Client: The target is an SCP2 domain-containing protein from an Actinomycetota bacterium.

Target sequence: MEKMLFGTKEWLDAFMNRLNADERYRELATDYEGNIIFRCYADPGVHELLSHDLEFYFDPYHGEIRDWRILEPGETIEVEYELSGKYPVWKRVASGELALKKAVIMTHEIKVKGKVSDLVKHIAAADRIIEVLTEMRDVYLFPDE

Starting minibinder sequence: METEEERRERERRELRRAFDEGVRRAKESGDEEGRLTPELFEIFLRASSEEIARLARERDEDDEDYELQIKVLVNIFAPED

The two are predicted to dock like this:
Amino acid sequence: MEKMLFGTKEWLDAFMNRLNADERYRELATDYEGNIIFRCYADPGVHELLSHDLEFYFDPYHGEIRDWRILEPGETIEVEYELSGKYPVWKRVASGELALKKAVIMTHEIKVKGKVSDLVKHIAAADRIIEVLTEMRDVYLFPDE
Amino acid sequence: METEEERRERERRELRRAFDEGVRRAKESGDEEGRLTPELFEIFLRASSEEIARLARERDEDDEDYELQIKVLVNIFAPED
Repeated sequence: MEKMLFGTKEWLDAFMNRLNADERYRELATDYEGNIIFRCYADPGVHELLSHDLEFYFDPYHGEIRDWRILEPGETIEVEYELSGKYPVWKRVASGELALKKAVIMTHEIKVKGKVSDLVKHIAAADRIIEVLTEMRDVYLFPDE
Repeated sequence: METEEERRERERRELRRAFDEGVRRAKESGDEEGRLTPELFEIFLRASSEEIARLARERDEDDEDYELQIKVLVNIFAPED
């Protein structure tokens, strides 16, 4: 089986489709709404895909991801939440080597921007999003692999 | 030996006590930012995300301490630089 490359449209489509099929995520996120950006900071020495920030937009709504895409370089869009970090950090988080909660709370390697007072109610759903990405590890590669 | 359910219940009680203590300390010291002590922070770090989310959902908006309670919870997820 040919593996997808992290950060591509194919990879994001597979990720979001898997998340939409995940019953546990749906249960945890049943009352959540608010657009999200996951931002992987540029790291041009790693790969050309990282010549700019990789900004993954998605629209979770009551247990369903209604829309998603990779933003164009320099594109701005109003969202409820942004989670941002360096490529090596996202790689560790996606691989299950670093829990998202620890990256935010303990190491501060993932920065959260938005109306955090509402986000805290849904931290378990956020954890599940990352768990789905970890469970998919056998079907995609990171750019420096 | 403690069962998994008994362990989960103990951890839930510990989290709730730590949260209540954090709010109480902030009120008594006049800390409107709701900053956590290192001891309370450790308890939040160990807590499961499901229990933290449950604690957040249980906040009564009519509680006189509501705004401070939310600040204590927010300091876990978006610490100021």

Consultant: All the structures and binding effects we discuss are computed predictions, not measurements.

Client: In the binder, Phe41 touches target Ile105, and Ser49 touches target Ile123 and Ala124 while hydrogen-bonding to Asp127. Ile70 meets target Ser117; Ala78 has no regular partner. Does Phe41→Val/Ser49→Asp/Ile70→Leu/Ala78→Ile make a weaker binder?

Consultant: Yes, far weaker by prediction, with no reliable bound arrangement. Asp49 may repel target Asp127, but any of the changes could contribute. The starting design remains the parent.

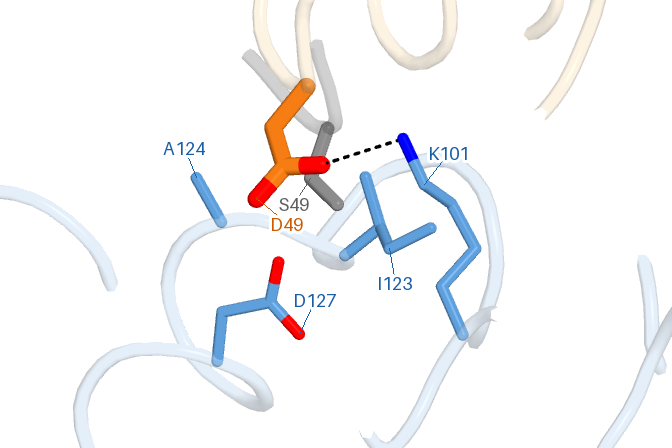
Ser49→Asp, with the old side chain gray, the new one orange, and target Lys101, Ile123, Ala124 and Asp127 blue. Here and below, any dashes link polar atoms that lie close in one sampled model; only those that persist from model to model count as bonds in the text.

Client: Binder Gly22 in helix 1 and Leu68 in helix 4 make no consistent target contact. Is Gly22→Ala/Leu68→Ile predicted to strengthen or weaken binding?

Consultant: It is predicted to strengthen it, and this mutant becomes the parent. Neither new residue engages the target, though binder Ile52 now reaches target Lys101. Alanine may stabilize its helix, but the contacts offer little explanation.

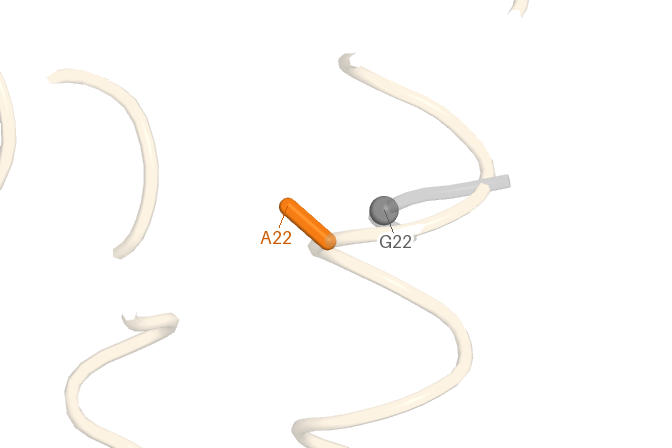
Gly22→Ala, with no target residue near enough to show.

Client: Binder Ala53 in helix 3 rests against target Lys121, and Val74 in helix 4 sits by target Ser117. How does binding shift, if at all, with Ala53→Tyr/Val74→Tyr?

Consultant: Predicted binding shifts sharply downward, and no credible complex emerges. One or both sites probably lack room for an aromatic ring.

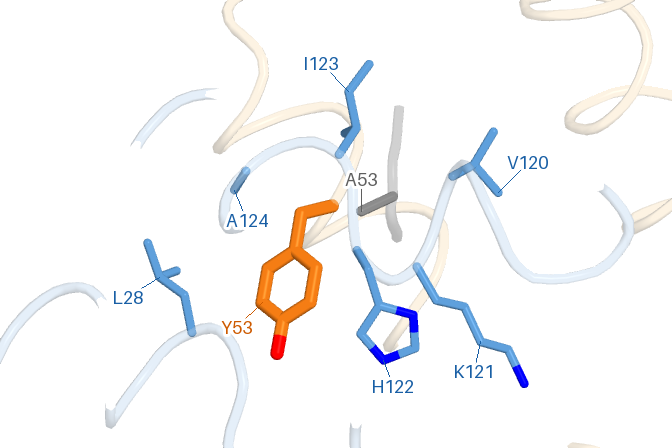
Ala53→Tyr near target Leu28, Lys121, His122 and Ala124.

Client: In binder helix 2, Phe41 and Leu45 cover target Ile105 and Met106. The Leu45 backbone hydrogen-bonds to target Lys101, which Arg46 grazes; Leu73 has no regular partner. Is Phe41→Lys/Leu45→Val/Arg46→Asn/Leu73→Val a downgrade from the parent?

Consultant: No, a predicted upgrade, and all four changes carry forward. Lys41 touches target Met106 and hydrogen-bonds to His108. Val45 keeps leucine's contacts and adds target Lys102, Asn46 still grazes Lys101, and Val73 reaches target Ser117. The additions may outweigh losses such as binder Phe44's backbone bond to Lys101, though no single change can be credited.

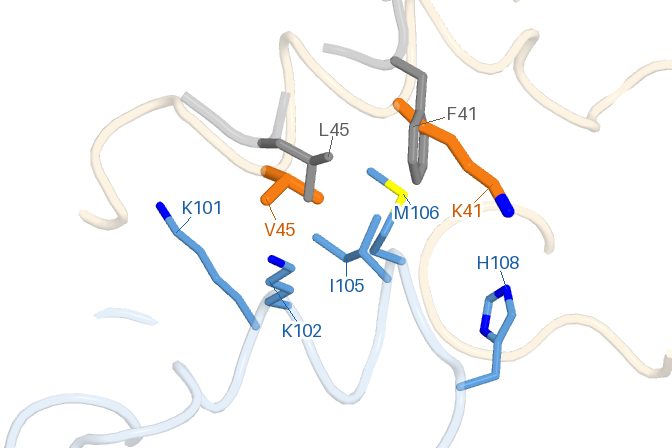
Leu45→Val/Phe41→Lys beside target Lys101, Lys102, Ile105, Met106 and His108.

Client: Binder Val45 lies against target Lys102, Ile105 and Met106. Ser48 brushes target Lys101, while Ile52 and Ile76 meet target Ile123 and Ile105, respectively. Does Val45→Ile/Ser48→Asp/Ile52→Met/Ile76→Val weaken the binder?

Consultant: Yes, it is predicted to be much weaker. Ile45 loses Lys102, Met52 adds Lys101, and Asp48 and Val76 keep the same partners. The reshaped hydrophobic side chains may fit less snugly, but the contacts hardly explain so large a drop.

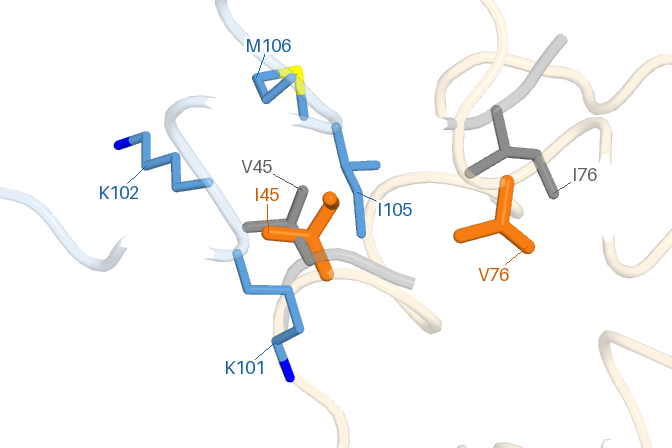
Val45→Ile/Ile76→Val with target Lys101, Lys102, Ile105 and Met106.

Client: Binder Arg59, in a loop, hydrogen-bonds to the backbone of target Ser117, a residue Val73 also touches. Should Arg59→Ile/Val73→Leu strengthen or weaken binding?

Consultant: The prediction is stronger binding, making this the new parent. Ile59 has no lasting target contact, but the restored Leu73 spans target Ser117 and Val120, and binder Val74 gains target Val116. Extra hydrophobic burial plausibly repays the lost bond, although the two changes aren't separated.

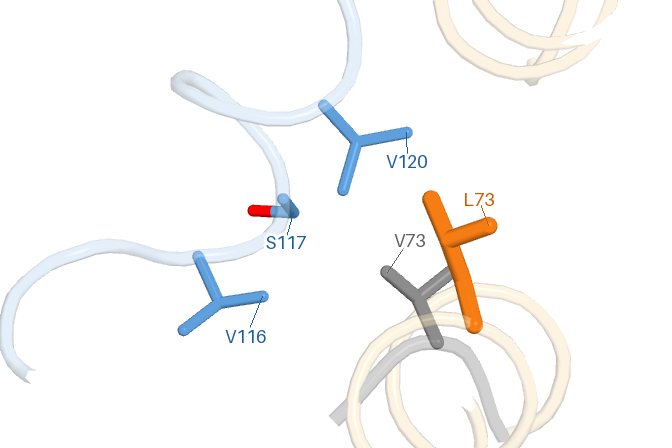
Val73→Leu beside target Val116, Ser117 and Val120.

Client: Binder Phe44 skims target Lys101 and Ile105, and Ala53 touches target Lys121. Which way does binding move, if at all, with Phe44→Asp/Ala53→Glu?

Consultant: Steeply downward in the prediction, with no dependable placement on the target. Nearby lysines don't guarantee salt bridges: Glu53 may crowd its site, and losing the Phe44 ring may loosen the binder's own fold.

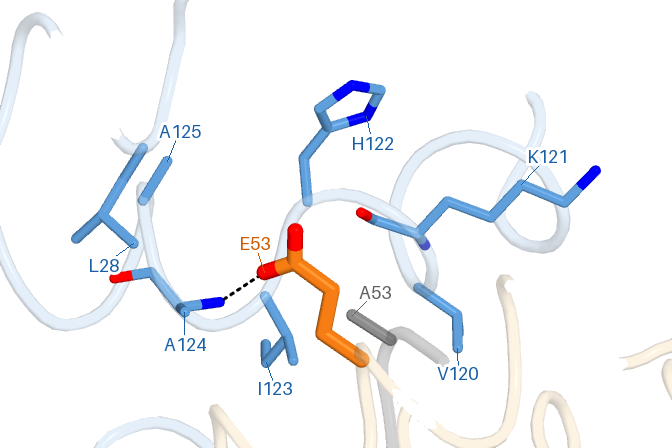
Ala53→Glu near target Leu28, Lys121, His122 and Ala124.

Client: Binder Ala47 bonds through its backbone to target Lys101, and Glu50 forms a salt bridge with target Arg24. Leu73 contacts target Ser117 and Val120, and Ile76 target Ile105. Should Ala47→Ile/Glu50→Arg/Leu73→Phe/Ile76→Met count as a downgrade?

Consultant: Yes, a predicted downgrade. Ile47 and Met76 preserve the old contacts, but Arg50 loses the salt bridge and only brushes target Ala124, while Phe73 retains just Val120. Putting a positive charge near Arg24 is a likely contributor.

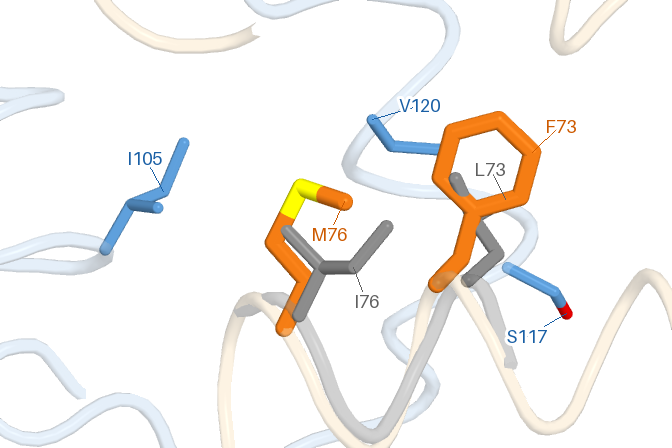
Ile76→Met/Leu73→Phe with target Ile105, Ser117 and Val120.

Client: Binder Val45 nestles against target Lys102, Ile105 and Met106, and Leu73 against target Ser117 and Val120. Is the Val45→Lys/Leu73→Val mutant a weaker binder?

Consultant: Yes, its computed binding is far weaker. Lys45 keeps the backbone bond to target Lys101 but packs only against Met106, Val73 loses Ser117, and binder Lys41 loses its contacts. Since Val73 also occurs in an improved mutant, I suspect the long, charged Lys45, which seems ill suited to a hydrophobic patch flanked by lysines.

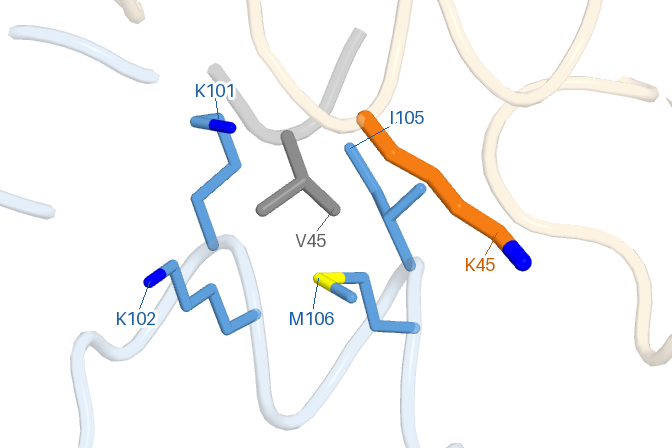
Val45→Lys beside target Lys101, Lys102, Ile105 and Met106.

Client: Binder Lys41 engages target Ile105, Met106 and His108; Ala53 meets target Lys121, and Val74 target Val116. Phe77 sits among target Val104, Ile105, Val120 and Ile123. Would Lys41→Met/Ala53→Met/Val74→Asn/Phe77→Tyr strengthen or weaken binding?

Consultant: It is predicted to weaken it greatly. Met53 adds target His122 and Ala124, Asn74 bonds to the target's Ser117 backbone, and Tyr77 adds Val116, but Met41 keeps only Ile105. Losing the His108 hydrogen bond and placing polar groups against hydrophobic surface may cost more than the new contacts return.

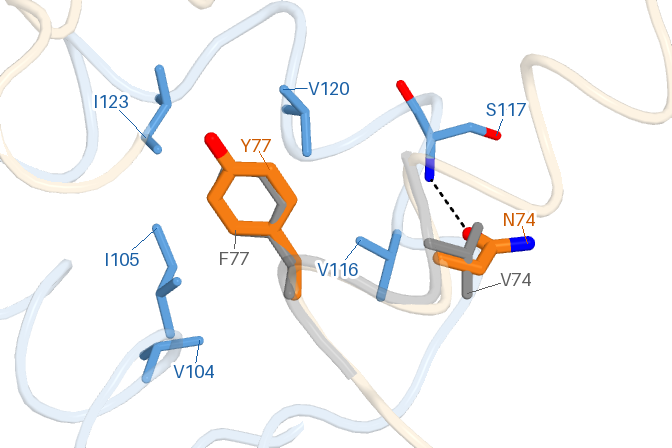
Phe77→Tyr/Val74→Asn with target Val104, Ile105, Val116, Ser117, Val120 and Ile123.

Client: Binder Ala56 in helix 3 touches target Val120 and Lys121, and Ile76 touches target Ile105. How does binding respond to Ala56→Gly/Ile76→Met?

Consultant: Modelled binding falls a long way. Gly56 scarcely reaches Lys121, and although Met76 adds Val120, binder Phe77 loses Ile105. Glycine removes a packing methyl group and probably makes the helix less stable.

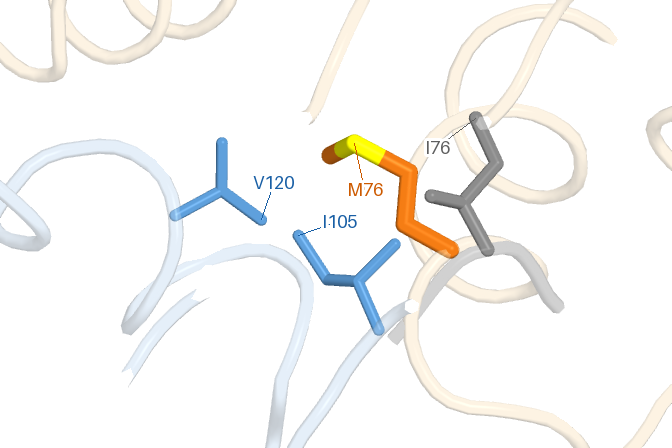
Ile76→Met beside target Ile105 and Val120.

Client: Binder Glu42 in helix 2 grazes target Met106, while Ile76 rests on target Ile105. Is Glu42→Phe/Ile76→Tyr a step down from the parent?

Consultant: Yes, a predicted step down. Phe42 finds no stable partner, and Tyr76 still meets Ile105. The rings seem to add bulk without useful packing, though the contacts leave the cause unclear.

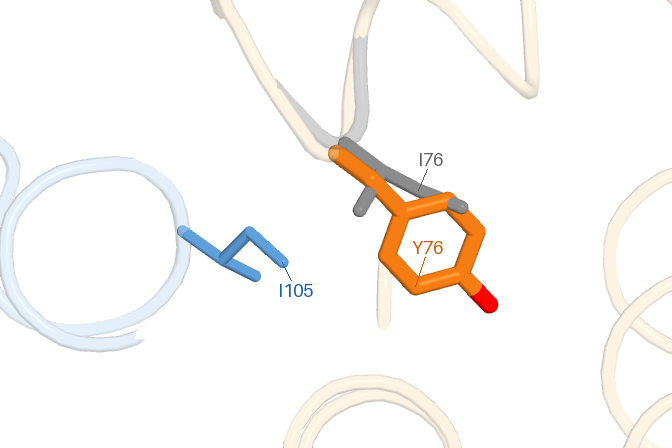
Ile76→Tyr beside target Ile105.

Client: Binder Val45 and Phe77 pack around target Ile105, and Ile52 against target Ile123. Arg57 forms a salt bridge with target Asp31 and hydrogen-bonds to His122 and the Lys121 backbone. Does Val45→Asn/Ile52→Thr/Arg57→Asp/Phe77→Ile give a weaker binder?

Consultant: Yes, the prediction is far weaker, with no trustworthy docking. The mutant probably sacrifices hydrophobic packing while setting a negative charge against Asp31.

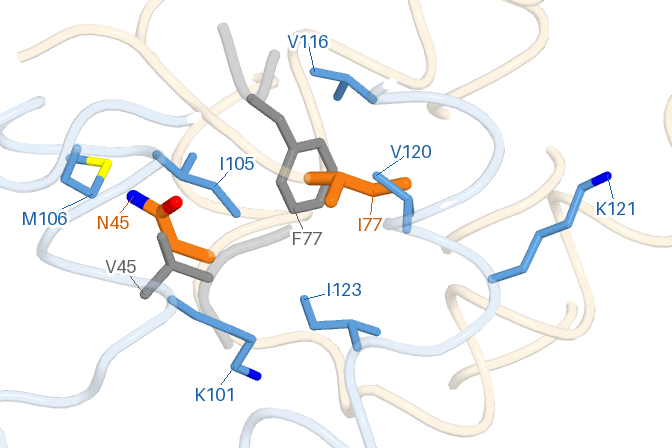
Phe77→Ile/Val45→Asn laid onto the parent's pose, near target Lys101, Ile105, Met106, Val120 and Ile123.

Client: Binder Val45 contacts target Lys101, Lys102, Ile105 and Met106, and Phe77 contacts target Val104, Ile105, Val120 and Ile123. Is Val45→Glu/Phe77→Leu expected to strengthen or weaken binding?

Consultant: It is expected to weaken it severely. Glu45 keeps valine's partners, but Leu77 loses Ile105 and Ile123 while gaining target Val116, and binder Lys41 slips off Ile105 and Met106. Leucine may be too small to span the patch, and partly burying glutamate could also be costly.

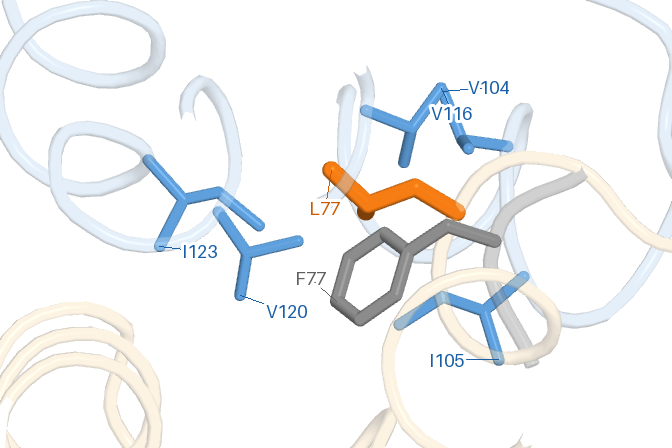
Phe77→Leu among target Val104, Ile105, Val116, Val120 and Ile123.

Client: Binder Val45 covers target Lys102, Ile105 and Met106, while Arg57 links target Asp31, Lys121 and His122. What shift, if any, comes with Val45→Gly/Arg57→Asp?

Consultant: A large downward shift in predicted binding. Gly45 retains only the backbone bond to target Lys101, and Asp57 merely skims Lys121. A new hydrogen bond from binder Asn46 to Lys102 apparently cannot replace valine's packing and arginine's polar network.

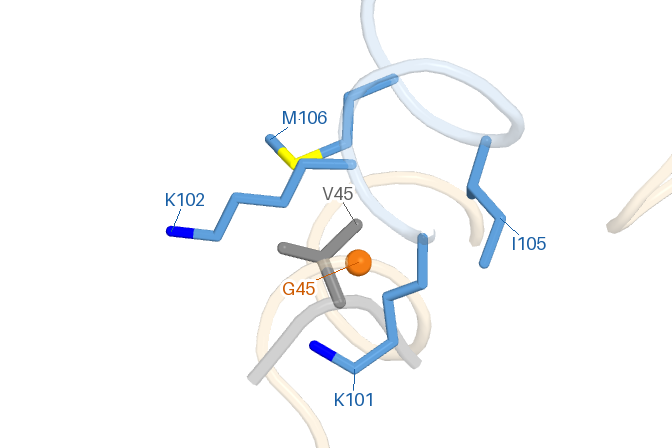
Val45→Gly with target Lys101, Lys102, Ile105 and Met106.

Client: In binder helix 4, Ile76 and Phe77 share target Ile105, with Phe77 also touching target Val104, Val120 and Ile123. Would Ile76→Trp/Phe77→Tyr be a downgrade?

Consultant: Yes, a large predicted downgrade. Trp76 hardly meets Ile105, Tyr77 trades Val104 and Ile105 for target Val116, and binder Lys41 loses its bond to target His108. The bulkier pair may push the helix away from Ile105.

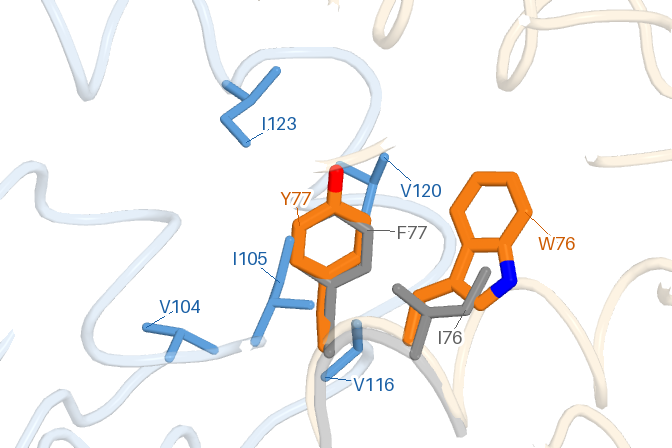
Phe77→Tyr/Ile76→Trp among target Val104, Ile105, Val116, Val120 and Ile123.

Client: In binder helix 3, Ile52 touches target Ile123, and Ala56 touches target Val120 and Lys121. Does Ile52→Leu/Ala56→Gln make binding weaker?

Consultant: Yes, much weaker as modelled. Both positions keep their partners, and Gln56 adds a bond to the target's Ser117 backbone. However, binder Ala53 loses Lys121, and Arg57 loses its salt bridge to target Asp31 and its bond to the Lys121 backbone. The longer glutamine may displace the helix, though leucine could contribute.

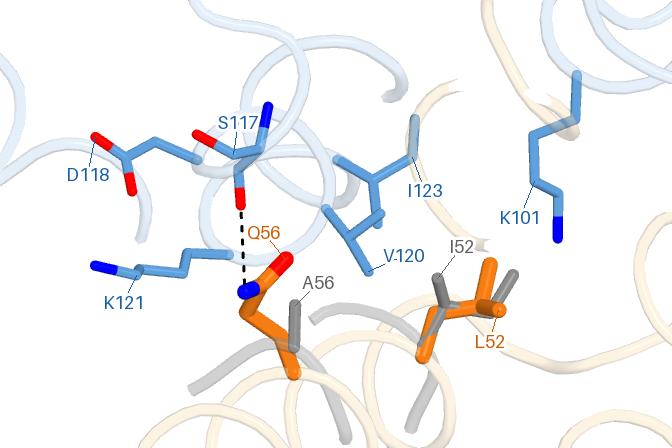
Ala56→Gln/Ile52→Leu near target Lys101, Ser117, Val120, Lys121 and Ile123.

Client: Which design comes out best overall?

Consultant: The one carrying Gly22→Ala/Phe41→Lys/Leu45→Val/Arg46→Asn/Arg59→Ile/Leu68→Ile, with position 73 back at leucine. Its predicted binding is far better than the starting design's, and its interface is modelled with confidence.

Final sequence: METEEERRERERRELRRAFDEAVRRAKESGDEEGRLTPELKEIFVNASSEEIARLAREIDEDDEDYEIQIKVLVNIFAPED

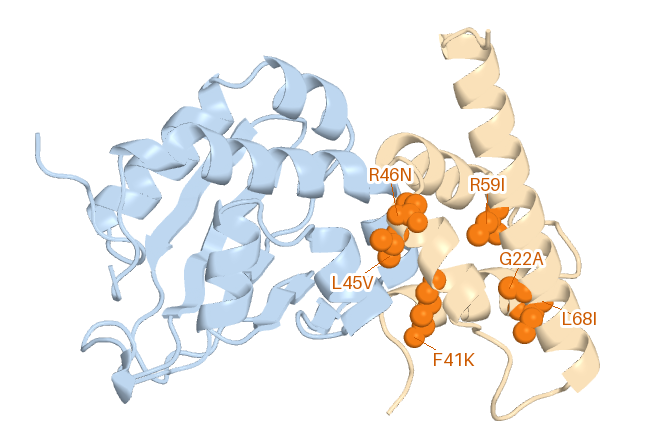
The final complex, with the target pale blue, the binder pale orange and side chains that differ from the start as orange spheres.

Client: What does this target want from a binder?

Consultant: The predictions favor closely fitted hydrophobic side chains over target Val104, Ile105, Met106, Val116, Val120 and Ile123. The binder supplies an aromatic Phe77, a compact Val45, and aliphatic Ile52, Leu73, Val74 and Ile76. Small alanines at 53 and 56 appear to let helix 3 lie close to target Lys121.

Around that core, they favor matched polar partners: binder Lys41 with target His108, Ser49 with Asp127, Glu50 with Arg24, and Arg57 with Asp31, Lys121 and His122. The binder backbone at 45 and 47 holds target Lys101.

Because the changes come in groups, individual preferences remain inferences. Still, the predictions argue against charge or glycine at binder position 45, an acid at 49, reversed charges at 50 and 57, extra bulk at 53, 56 or 76, glycine at 56, and replacing Phe77.